Client: Which part of the target does this binder cover? The target is a DNA-binding MarR family transcriptional regulator from Actinomycetes, with this sequence: MSPSLVALQELVSLAETVPAAMAKKAGLSTSELHSLRHLMRGPMGPVELAKALGVTSAASSGVVDRLVGHGHAERRAHPGDGRRTEVVITDSGRAEVIARLQPMFAGLAEVDNELDDDQRGLVERYLRGAAAAMRALVD
The starting binder, a 68-residue minibinder, is: NEEEEEEEEFSEEFEFFIMFYAAYKVAKKYGPEKGIKMAEEIVEELDPEQRALGLSYFEYFKKIIEQQ

Predicted structure:
Amino acid sequence: MSPSLVALQELVSLAETVPAAMAKKAGLSTSELHSLRHLMRGPMGPVELAKALGVTSAASSGVVDRLVGHGHAERRAHPGDGRRTEVVITDSGRAEVIARLQPMFAGLAEVDNELDDDQRGLVERYLRGAAAAMRALVD
Amino acid sequence: NEEEEEEEEFSEEFEFFIMFYAAYKVAKKYGPEKGIKMAEEIVEELDPEQRALGLSYFEYFKKIIEQQ
């Protein structure tokens, strides 16, 4: 098998492990991590969060309880309707998401910065072609 | 579906990381005030639907810029 196909296979296999590795390094379940990533996009009510996670309201409440226990999220009264509550990410929660991704993202950016324009064009064509081949199976 | 949504979310997270990490590098080279100004300009140019995520990255990077 060509070196480029070997490298692609290794990258794809490694990429599959990233979400679980993030959760493990953070000491969080995958649901807790996914909740934090949603909350990075703004406060969410409990029903909205349960829907985003694809779980029951009871399961979502348990996830939020654990995030509050870690100090990564807080419950507060909804600003437009005091009878409702919303879940808000804290500085600690933002740091947990971003700091875990930082070594990988910085490393990827540094590798990409080593490419000149011609090399970047070649890499782009290869990666887009590989993605198109894989998407044909997914679609 | 969840797989497509996760791919789009990861791509947005990476894009924001790159933009605000550039501001962090400016802060290291030219001082925290210039880095924070660059980060503020990034936030000001975001589409409304991206602003909450962008602000989360801004708050994180502003904090680490100020701590150095």
């Amino acid at each position: 098998m060509s070196p480029s196909l070997v490298a692609l296979q290794e990258l794809v296999s490694l990429a599959e492990t990233v979400p679980a590795a993030m959760a493990k390094k953070a000491g969080l379940s995958t649901s807790e991590l996914h909740s934090l990533r949603h909350l990075m996009r703004g406060p969410m009510g409990p029903v909205e969060l349960a829907k985003a996670l694809g779980v029951t309201s009871a399961a979502s409440s348990g996830v939020v309880d654990r995030l509050v226990g870690h100090g990564h999220a807080e419950r507060r009264a909804h600003p437009g309707d005091g009878r409702r509550t919303e879940v808000v990410i804290t500085d600690s929660g933002r740091a947990e998401v971003i700091a875990r991704l930082q070594p990988m993202f910085a490393g990827l950016a540094e590798v990409d910065n080593e490419l000149d324009d011609d090399q970047r064009g070649l890499v782009e064509r290869y990666l887009r072609g590989a993605a198109a081949a894989m998407r044909a199976l997914v679609d | 579906n969840e797989e497509e949504e996760e791919e789009e979310e990861f791509s947005e997270e990476f894009e924001f990381f790159i933009m605000f990490y550039a501001a962090y590098k400016v802060a290291k080279k030219y001082g925290p005030e210039k880095g924070i100004k660059m980060a503020e300009e990034i936030v000001e140019e975001l589409d409304p639907e991206q602003r909450a995520l962008g602000l989360s990255y801004f708050e994180y990077f502003k904090k680490i810029i100020e701590q150095q």

Consultant: It covers a greasy strip edged with positive charge. The strip includes target residues M40, A95, I98, M104, F105, A106 and A109, with arginines R37, R41, R94 and R135 around it. Binder helix 1 lays F10, F14 and F17 on or near F105, while E7, E12 and E13 face the arginines. Helix 3 places L53, S56, Y57 and Y60 along M40, A95 and I98. Every structure and every verdict on binding here is computed; nothing has been measured. Each candidate is compared with the parent sequence, meaning the best design so far.

Client: Start with F14L, Y57F and E59K together. Is this candidate predicted to bind more strongly?

Consultant: Yes, it is predicted to bind more strongly, so all three swaps enter the parent sequence. On helix 1, L14 still meets target F105 but gives up L108. On helix 3, F57 keeps Y57's contacts with M40 and I98, and K59 lies along R94 despite the matching charge. One plausible reason is that F57 stays aromatic while shedding a hydroxyl that had no recorded partner, but the three swaps can't be separated.

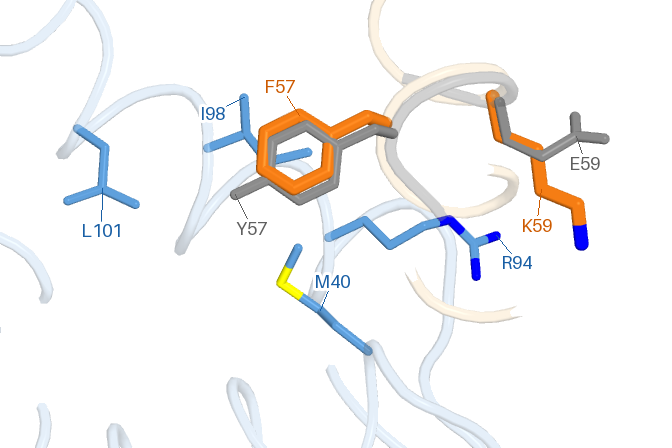
Y57F and E59K near target residues M40, R94, I98 and L101, with old side chains gray, new ones orange and the target's residues blue. Dashes in these pictures mark polar contacts in a single prediction; some don't hold up in repeat predictions, and the text doesn't count them.

Client: Now I18M, F57L and Y60A. Could they strengthen the binder's hold?

Consultant: No, they likely reduce binding, and by a wide margin. The parent's Y60, on helix 3, packs against target A95, I98 and A99 and hydrogen-bonds to Q102; F57 covers M40 and I98; I18, on helix 1, only grazes A109. The model can't place this candidate reliably, so its new contacts are unreadable. Alanine at 60 is small and has no polar side-chain group to replace the bond to Q102, which may contribute.

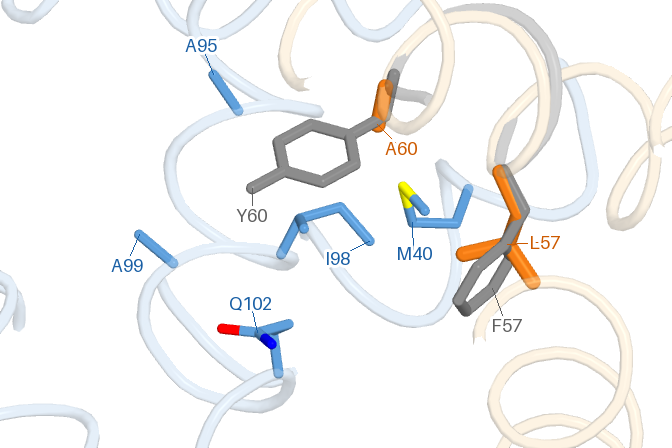
Y60A and F57L near target residues M40, A95, I98, A99 and Q102.

Client: Label E6G, E7R and Y21R, all on helix 1: gain, loss or neutral?

Consultant: Neutral, by prediction, and the parent sequence stays. E6 had no steady contact and G6 has none; E7 merely brushed target R135, and R7 loses even that. R21 keeps Y21's packing on A106 and adds a salt bridge with E110. Elsewhere, E9's backbone hydrogen bond and E13's salt bridge, both to R41, disappear. The new charge pair at 21 may offset those losses.

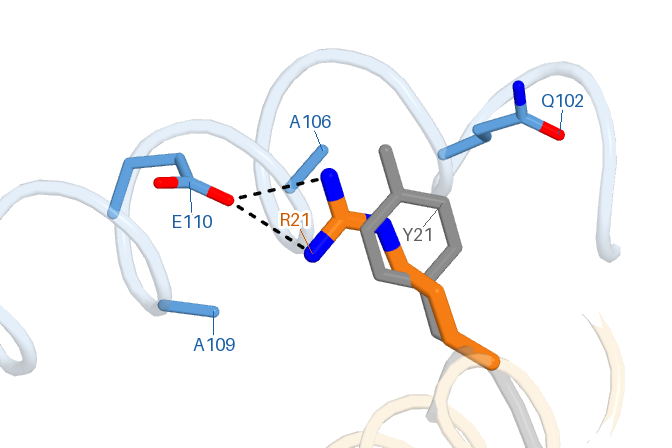
Y21R near target residues Q102, A106, A109 and E110.

Client: F10E, E13R and L14M change one stretch of helix 1. Keep them or drop them?

Consultant: Drop them; predicted binding suffers badly. In the parent, F10 packs on target M104 and F105, L14 on F105, and E13 forms salt bridges with R37 and R41. No trustworthy pose emerges for the variant. A likely factor is charge: E10 puts a negative group where the surface is greasy, and R13 would face arginines with a like charge.

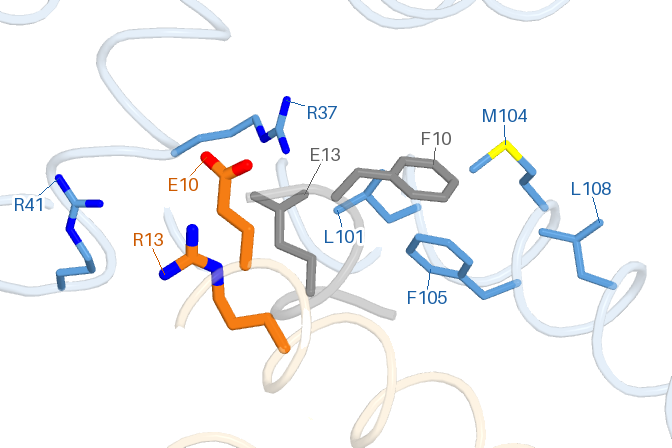
E13R and F10E near target residues R37, R41, L101, M104, F105 and L108.

Client: Is the E6Q, E7R, E9W candidate predicted to bind the target more strongly?

Consultant: No, it appears comparable, so the parent sequence is unchanged. W9 leaves target R41 and packs on A15, V18 and M104, with its backbone now bonded to R37. Q6 and R7 make only glancing contacts, with H38 and R37. F10 gains P19, M22 and R37, but F17 and Y21 lose A106, and Y60 loses its bond to Q102. New greasy contact at one end may roughly pay for what goes missing at the other.

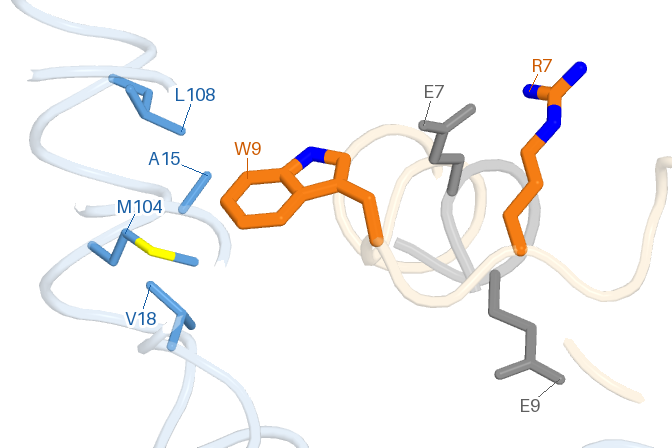
E9W and E7R near target residues A15, V18, M104 and L108, with the old binder laid onto the new pose.

Client: Could E7Q, I18V and Y60L boost binding?

Consultant: No, they likely reduce it. Q7's side chain hydrogen-bonds to the backbone of target E16 and the residue packs on P19, while V18 loses I18's faint touch on A109. L60 still covers A95 and I98 and adds R94, but loses A99 and the bond to Q102. The whole pose shifts, and K63's salt bridge with D91 goes too. Leucine can fill greasy space but can't hydrogen-bond through its side chain, a probable part of the cost.

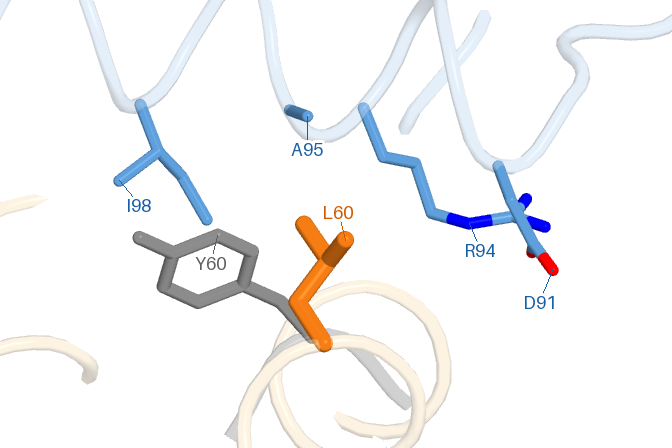
Y60L near target residues D91, R94, A95 and I98, with the old binder laid onto the new pose.

Client: How would you label E12Y, A52Y and K59E?

Consultant: Neutral in the predictions, so none is carried forward. Y12 gives up E12's salt bridge with target R41, though E9 picks one up. On helix 3, Y52 spreads from R41 alone to M40, R41, G42 and P43, while E59 only skims R94. E13's salt bridge with R41 and Y60's bond to Q102 are lost. The broader tyrosine contact may balance the missing polar ones.

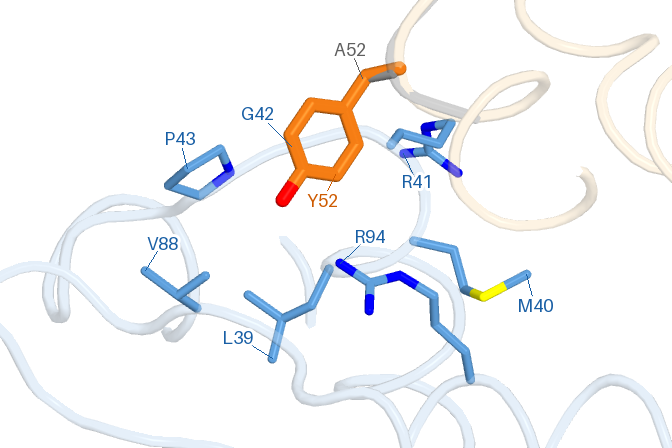
A52Y near target residues L39, M40, R41, G42, P43, V88 and R94.

Client: E7A, F10M and I18L, again on helix 1: keep or drop?

Consultant: Keep them; predicted binding improves, and all three join the parent sequence. M10 holds on to target F105 and exchanges M104 for L101. L18 lightly touches F105 as well as A109, A7 makes no contact, and nearby E6 gains a salt bridge with R37. Methionine's nonpolar side chain suits this greasy patch, though the credit can't be assigned to any one swap.

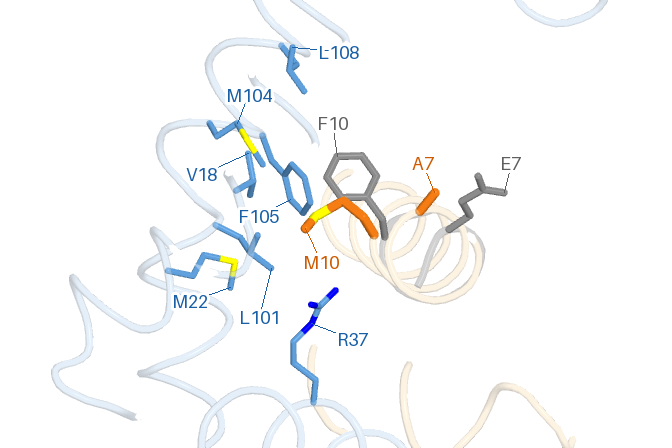
F10M and E7A near target residues V18, M22, R37, L101, M104, F105 and L108.

Client: Is E12L, E13D, L53Y predicted to bind more strongly?

Consultant: No, it appears to bind far more weakly. L12 barely reaches target R41, where E12 had a salt bridge. D13 keeps the one with R37 but not the one with R41, and Y53 still packs on M40 and R41. E6 also loses R37, E9 loses R41, and F17 loses A106. Less acidic contact with the arginines is a reasonable explanation; Y53's own contacts show no obvious fault.

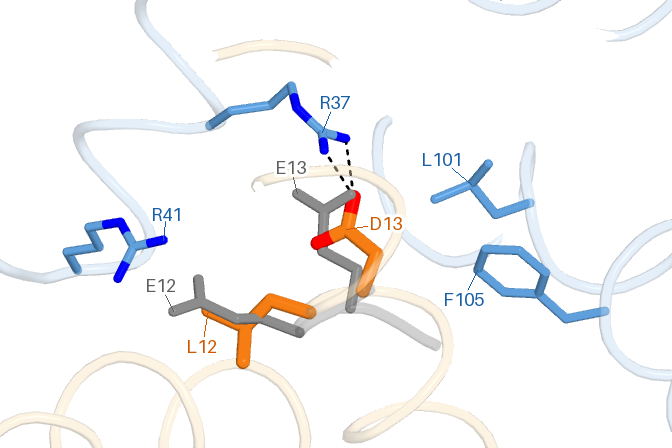
E13D and E12L near target residues R37, R41, L101 and F105.

Client: Could F17L, Y21L and K25H help?

Consultant: No, they likely reduce binding sharply. The parent's F17 packs on target Q102, F105 and A106, and Y21 on A106; K25 has no steady contact. The prediction gives no dependable placement for the new side chains. Two aromatic rings are replaced by smaller leucines, so lost contact area is a fair guess.

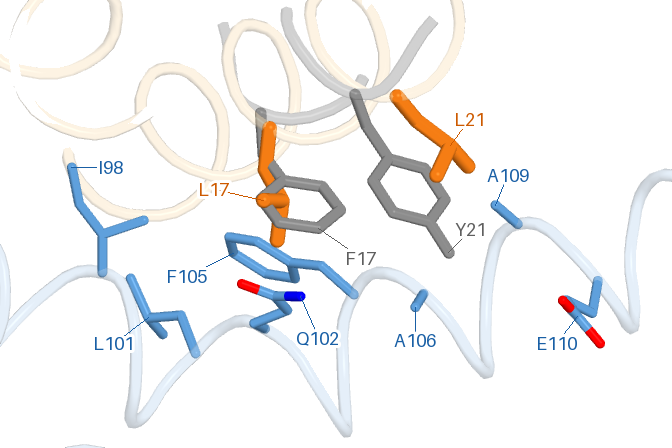
F17L and Y21L near target residues I98, L101, Q102, F105, A106, A109 and E110, with the variant laid onto the earlier design's pose.

Client: E6K, L14V and Y60M: gain, loss or neutral?

Consultant: Loss, and a large one by prediction. In the parent, E6 packs on target P19 and pairs with R37, L14 packs on F105, and Y60 covers A95, I98 and A99 while bonding to Q102. The variant's pose is too uncertain to interpret. K6 would bring positive charge toward R37, which may count against it, but the other two swaps could matter as much.

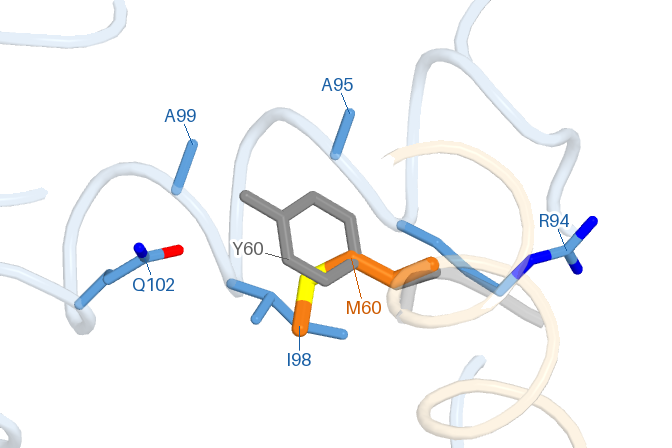
Y60M near target residues R94, A95, I98, A99 and Q102, with the variant laid onto the earlier design's pose.

Client: Would you keep E9F, L14Y and L18M?

Consultant: Drop them; predicted binding falls steeply. F9 packs on target R37 instead of R41, Y14 still packs on F105, and M18 actually sits more firmly on A109. The losses lie elsewhere: E6's salt bridge with R37, E13's with R41, and M10's contact with L101. Fewer charge pairs may explain part of the drop, but the contacts don't reveal which swap causes it.

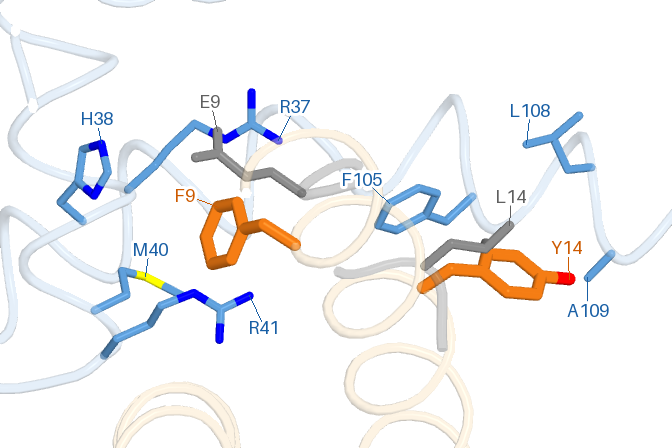
E9F and L14Y near target residues R37, H38, M40, R41, F105, L108 and A109.

Client: Is M10Y, F17S, S56F predicted to bind more strongly?

Consultant: No, it appears to bind much more weakly. The parent's M10 packs on target L101 and F105, and F17 on Q102, F105 and A106. On helix 3, S56 packs on M40 and R94, and its side chain bonds to M40's backbone. The new arrangement can't be read with confidence. S17 is small and polar where a large aromatic ring was, a likely handicap.

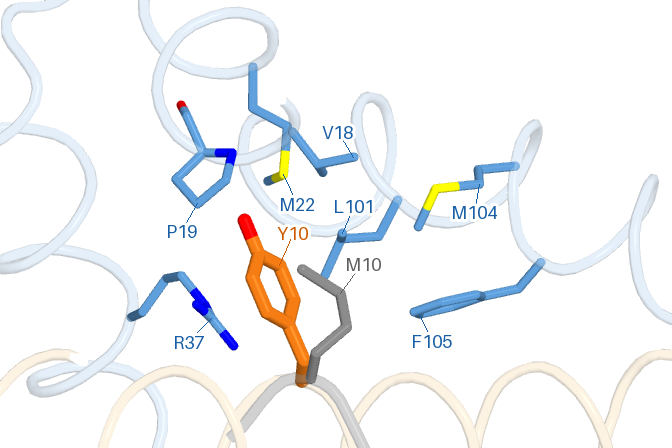
M10Y near target residues V18, P19, M22, R37, L101, M104 and F105.

Client: Turn to helix 3. Could L53I, F57G and F61E boost binding?

Consultant: No, they likely weaken it greatly. L53 packs on target M40 and R41, F57 on M40 and I98, and F61 just reaches I98. No reliable pose is available for the replacements. Glycine has no side chain to cover M40 and I98, so G57 probably hurts, without being shown to act alone.

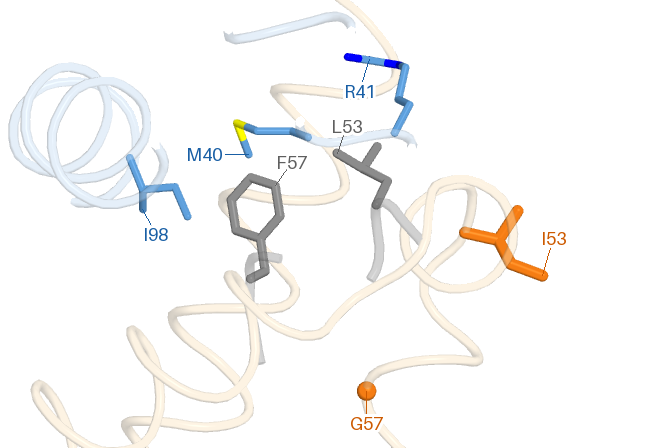
L53I and F57G near target residues M40, R41 and I98, with the variant laid onto the earlier design's pose.

Client: Label M10Y, S56Q and F61I.

Consultant: Loss, again predicted to be large. Y10 packs on and hydrogen-bonds to target R37, abandoning L101 and F105. Q56 still packs on M40 and R94 but bonds to R94 rather than M40's backbone, and I61 loses the slight touch on I98. E6's salt bridge with R37 and Y21's packing on A106 vanish too. Trading greasy contact for a polar one at position 10 may be a poor bargain.

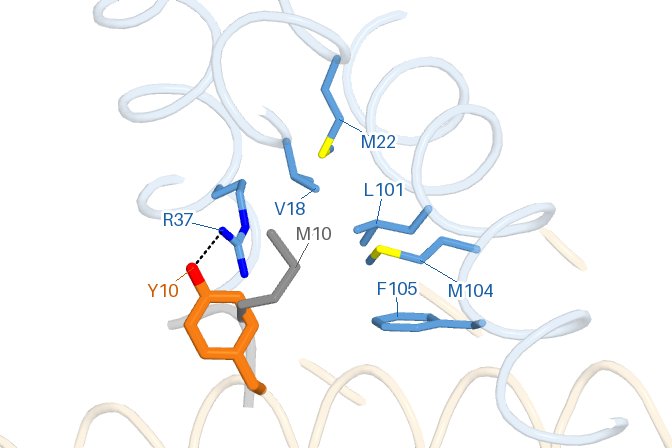
M10Y near target residues V18, M22, R37, L101, M104 and F105.

Client: Keep or drop E9K, F17W and K63P?

Consultant: Keep them; predicted binding improves, and all three enter the parent sequence. W17 retains F17's contacts with target Q102, F105 and A106 and adds a hydrogen bond to Q102. K9 packs on R41 and bonds to it through its backbone. M10 gains M104, while P63 gives up the salt bridge with D91 and Y21 loses A106. Tryptophan's larger aromatic surface and added polar contact are the likeliest help; the contacts don't explain a benefit from K9 or P63.

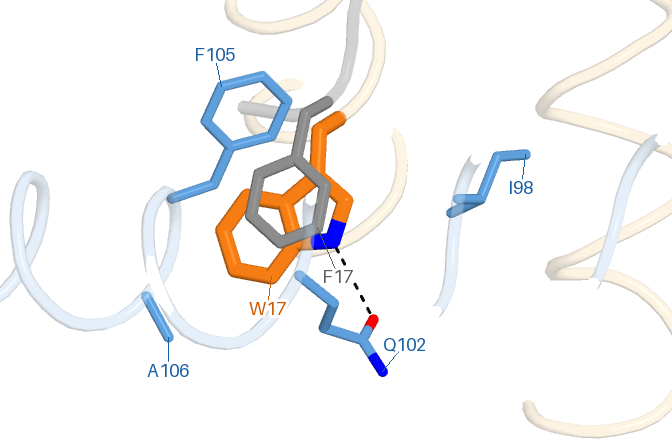
F17W near target residues I98, Q102, F105 and A106.

Client: Is E4L, K9E, M10H predicted to bind more strongly?

Consultant: No, it appears to bind more weakly. L4 packs on target R135 but can't keep E4's salt bridge. E9 makes the same R41 contacts as K9. H10 packs only on R37, leaving L101, M104 and F105. E6 loses P19 and R37, and E13 loses R41. Fewer salt bridges and less greasy contact fit the result, though the swaps' shares are unknown.

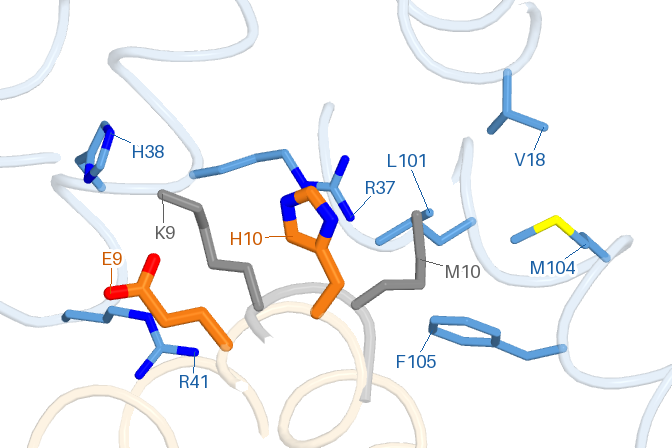
M10H and K9E near target residues V18, R37, H38, R41, L101, M104 and F105.

Client: Could N1D, E13R and L53I strengthen the hold?

Consultant: No, they likely reduce binding severely. The parent's E13 pairs with target R37 and R41 and packs on L101 and F105. L53 packs on M40 and R41 and shares a backbone-to-backbone bond with M40; N1 scarcely meets V138. The variant has no confident placement. R13 would set positive charge against two arginines, a probable source of trouble.

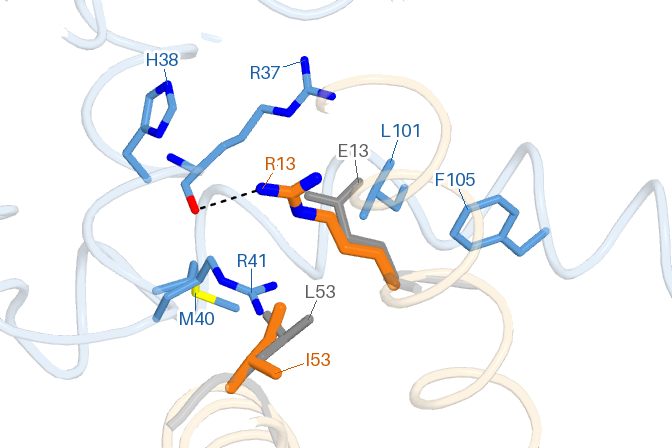
E13R and L53I near target residues R37, H38, M40, R41, L101 and F105.

Client: Which sequence stands as the best overall?

Consultant: The parent sequence as it stood after E9K, F17W and K63P, which is predicted to bind far better than the starting design: NEEEEEAEKMSEELEFWLMFYAAYKVAKKYGPEKGIKMAEEIVEELDPEQRALGLSFFKYFKPIIEQQ

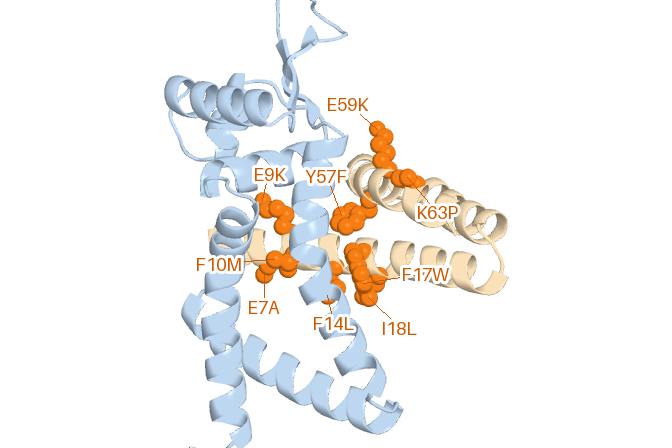
The whole final complex, with the target pale blue, the binder pale orange and the side chains that differ from the start shown as orange spheres.

Client: So what does this target want from a binder?

Consultant: The predictions favor a greasy core framed by acidic side chains. On helix 1, position 10 does best with a nonpolar residue, methionine here; candidates with glutamate, histidine or tyrosine there all fare worse. Position 17 wants a large aromatic, with tryptophan ahead of phenylalanine, and leucine at 14 is the safest choice tried.

Acids at 4, 6, 12 and 13 can pair with R135, R37 and R41. Position 13 looks least forgiving, since arginine and even aspartate appear only in poor candidates, whereas 6 and 12 each tolerate some changes. Position 9 isn't simply a matter of charge, as lysine sits in the best design.

On helix 3, keep leucine at 53, serine at 56, phenylalanine at 57 and tyrosine at 60, which cover M40, A95 and I98 and reach Q102. Avoid trimming these side chains, putting charge into the greasy strip, or facing R37 and R41 with more positive charge at 13. Because swaps were always tested in threes, these are leanings for each position, not proofs.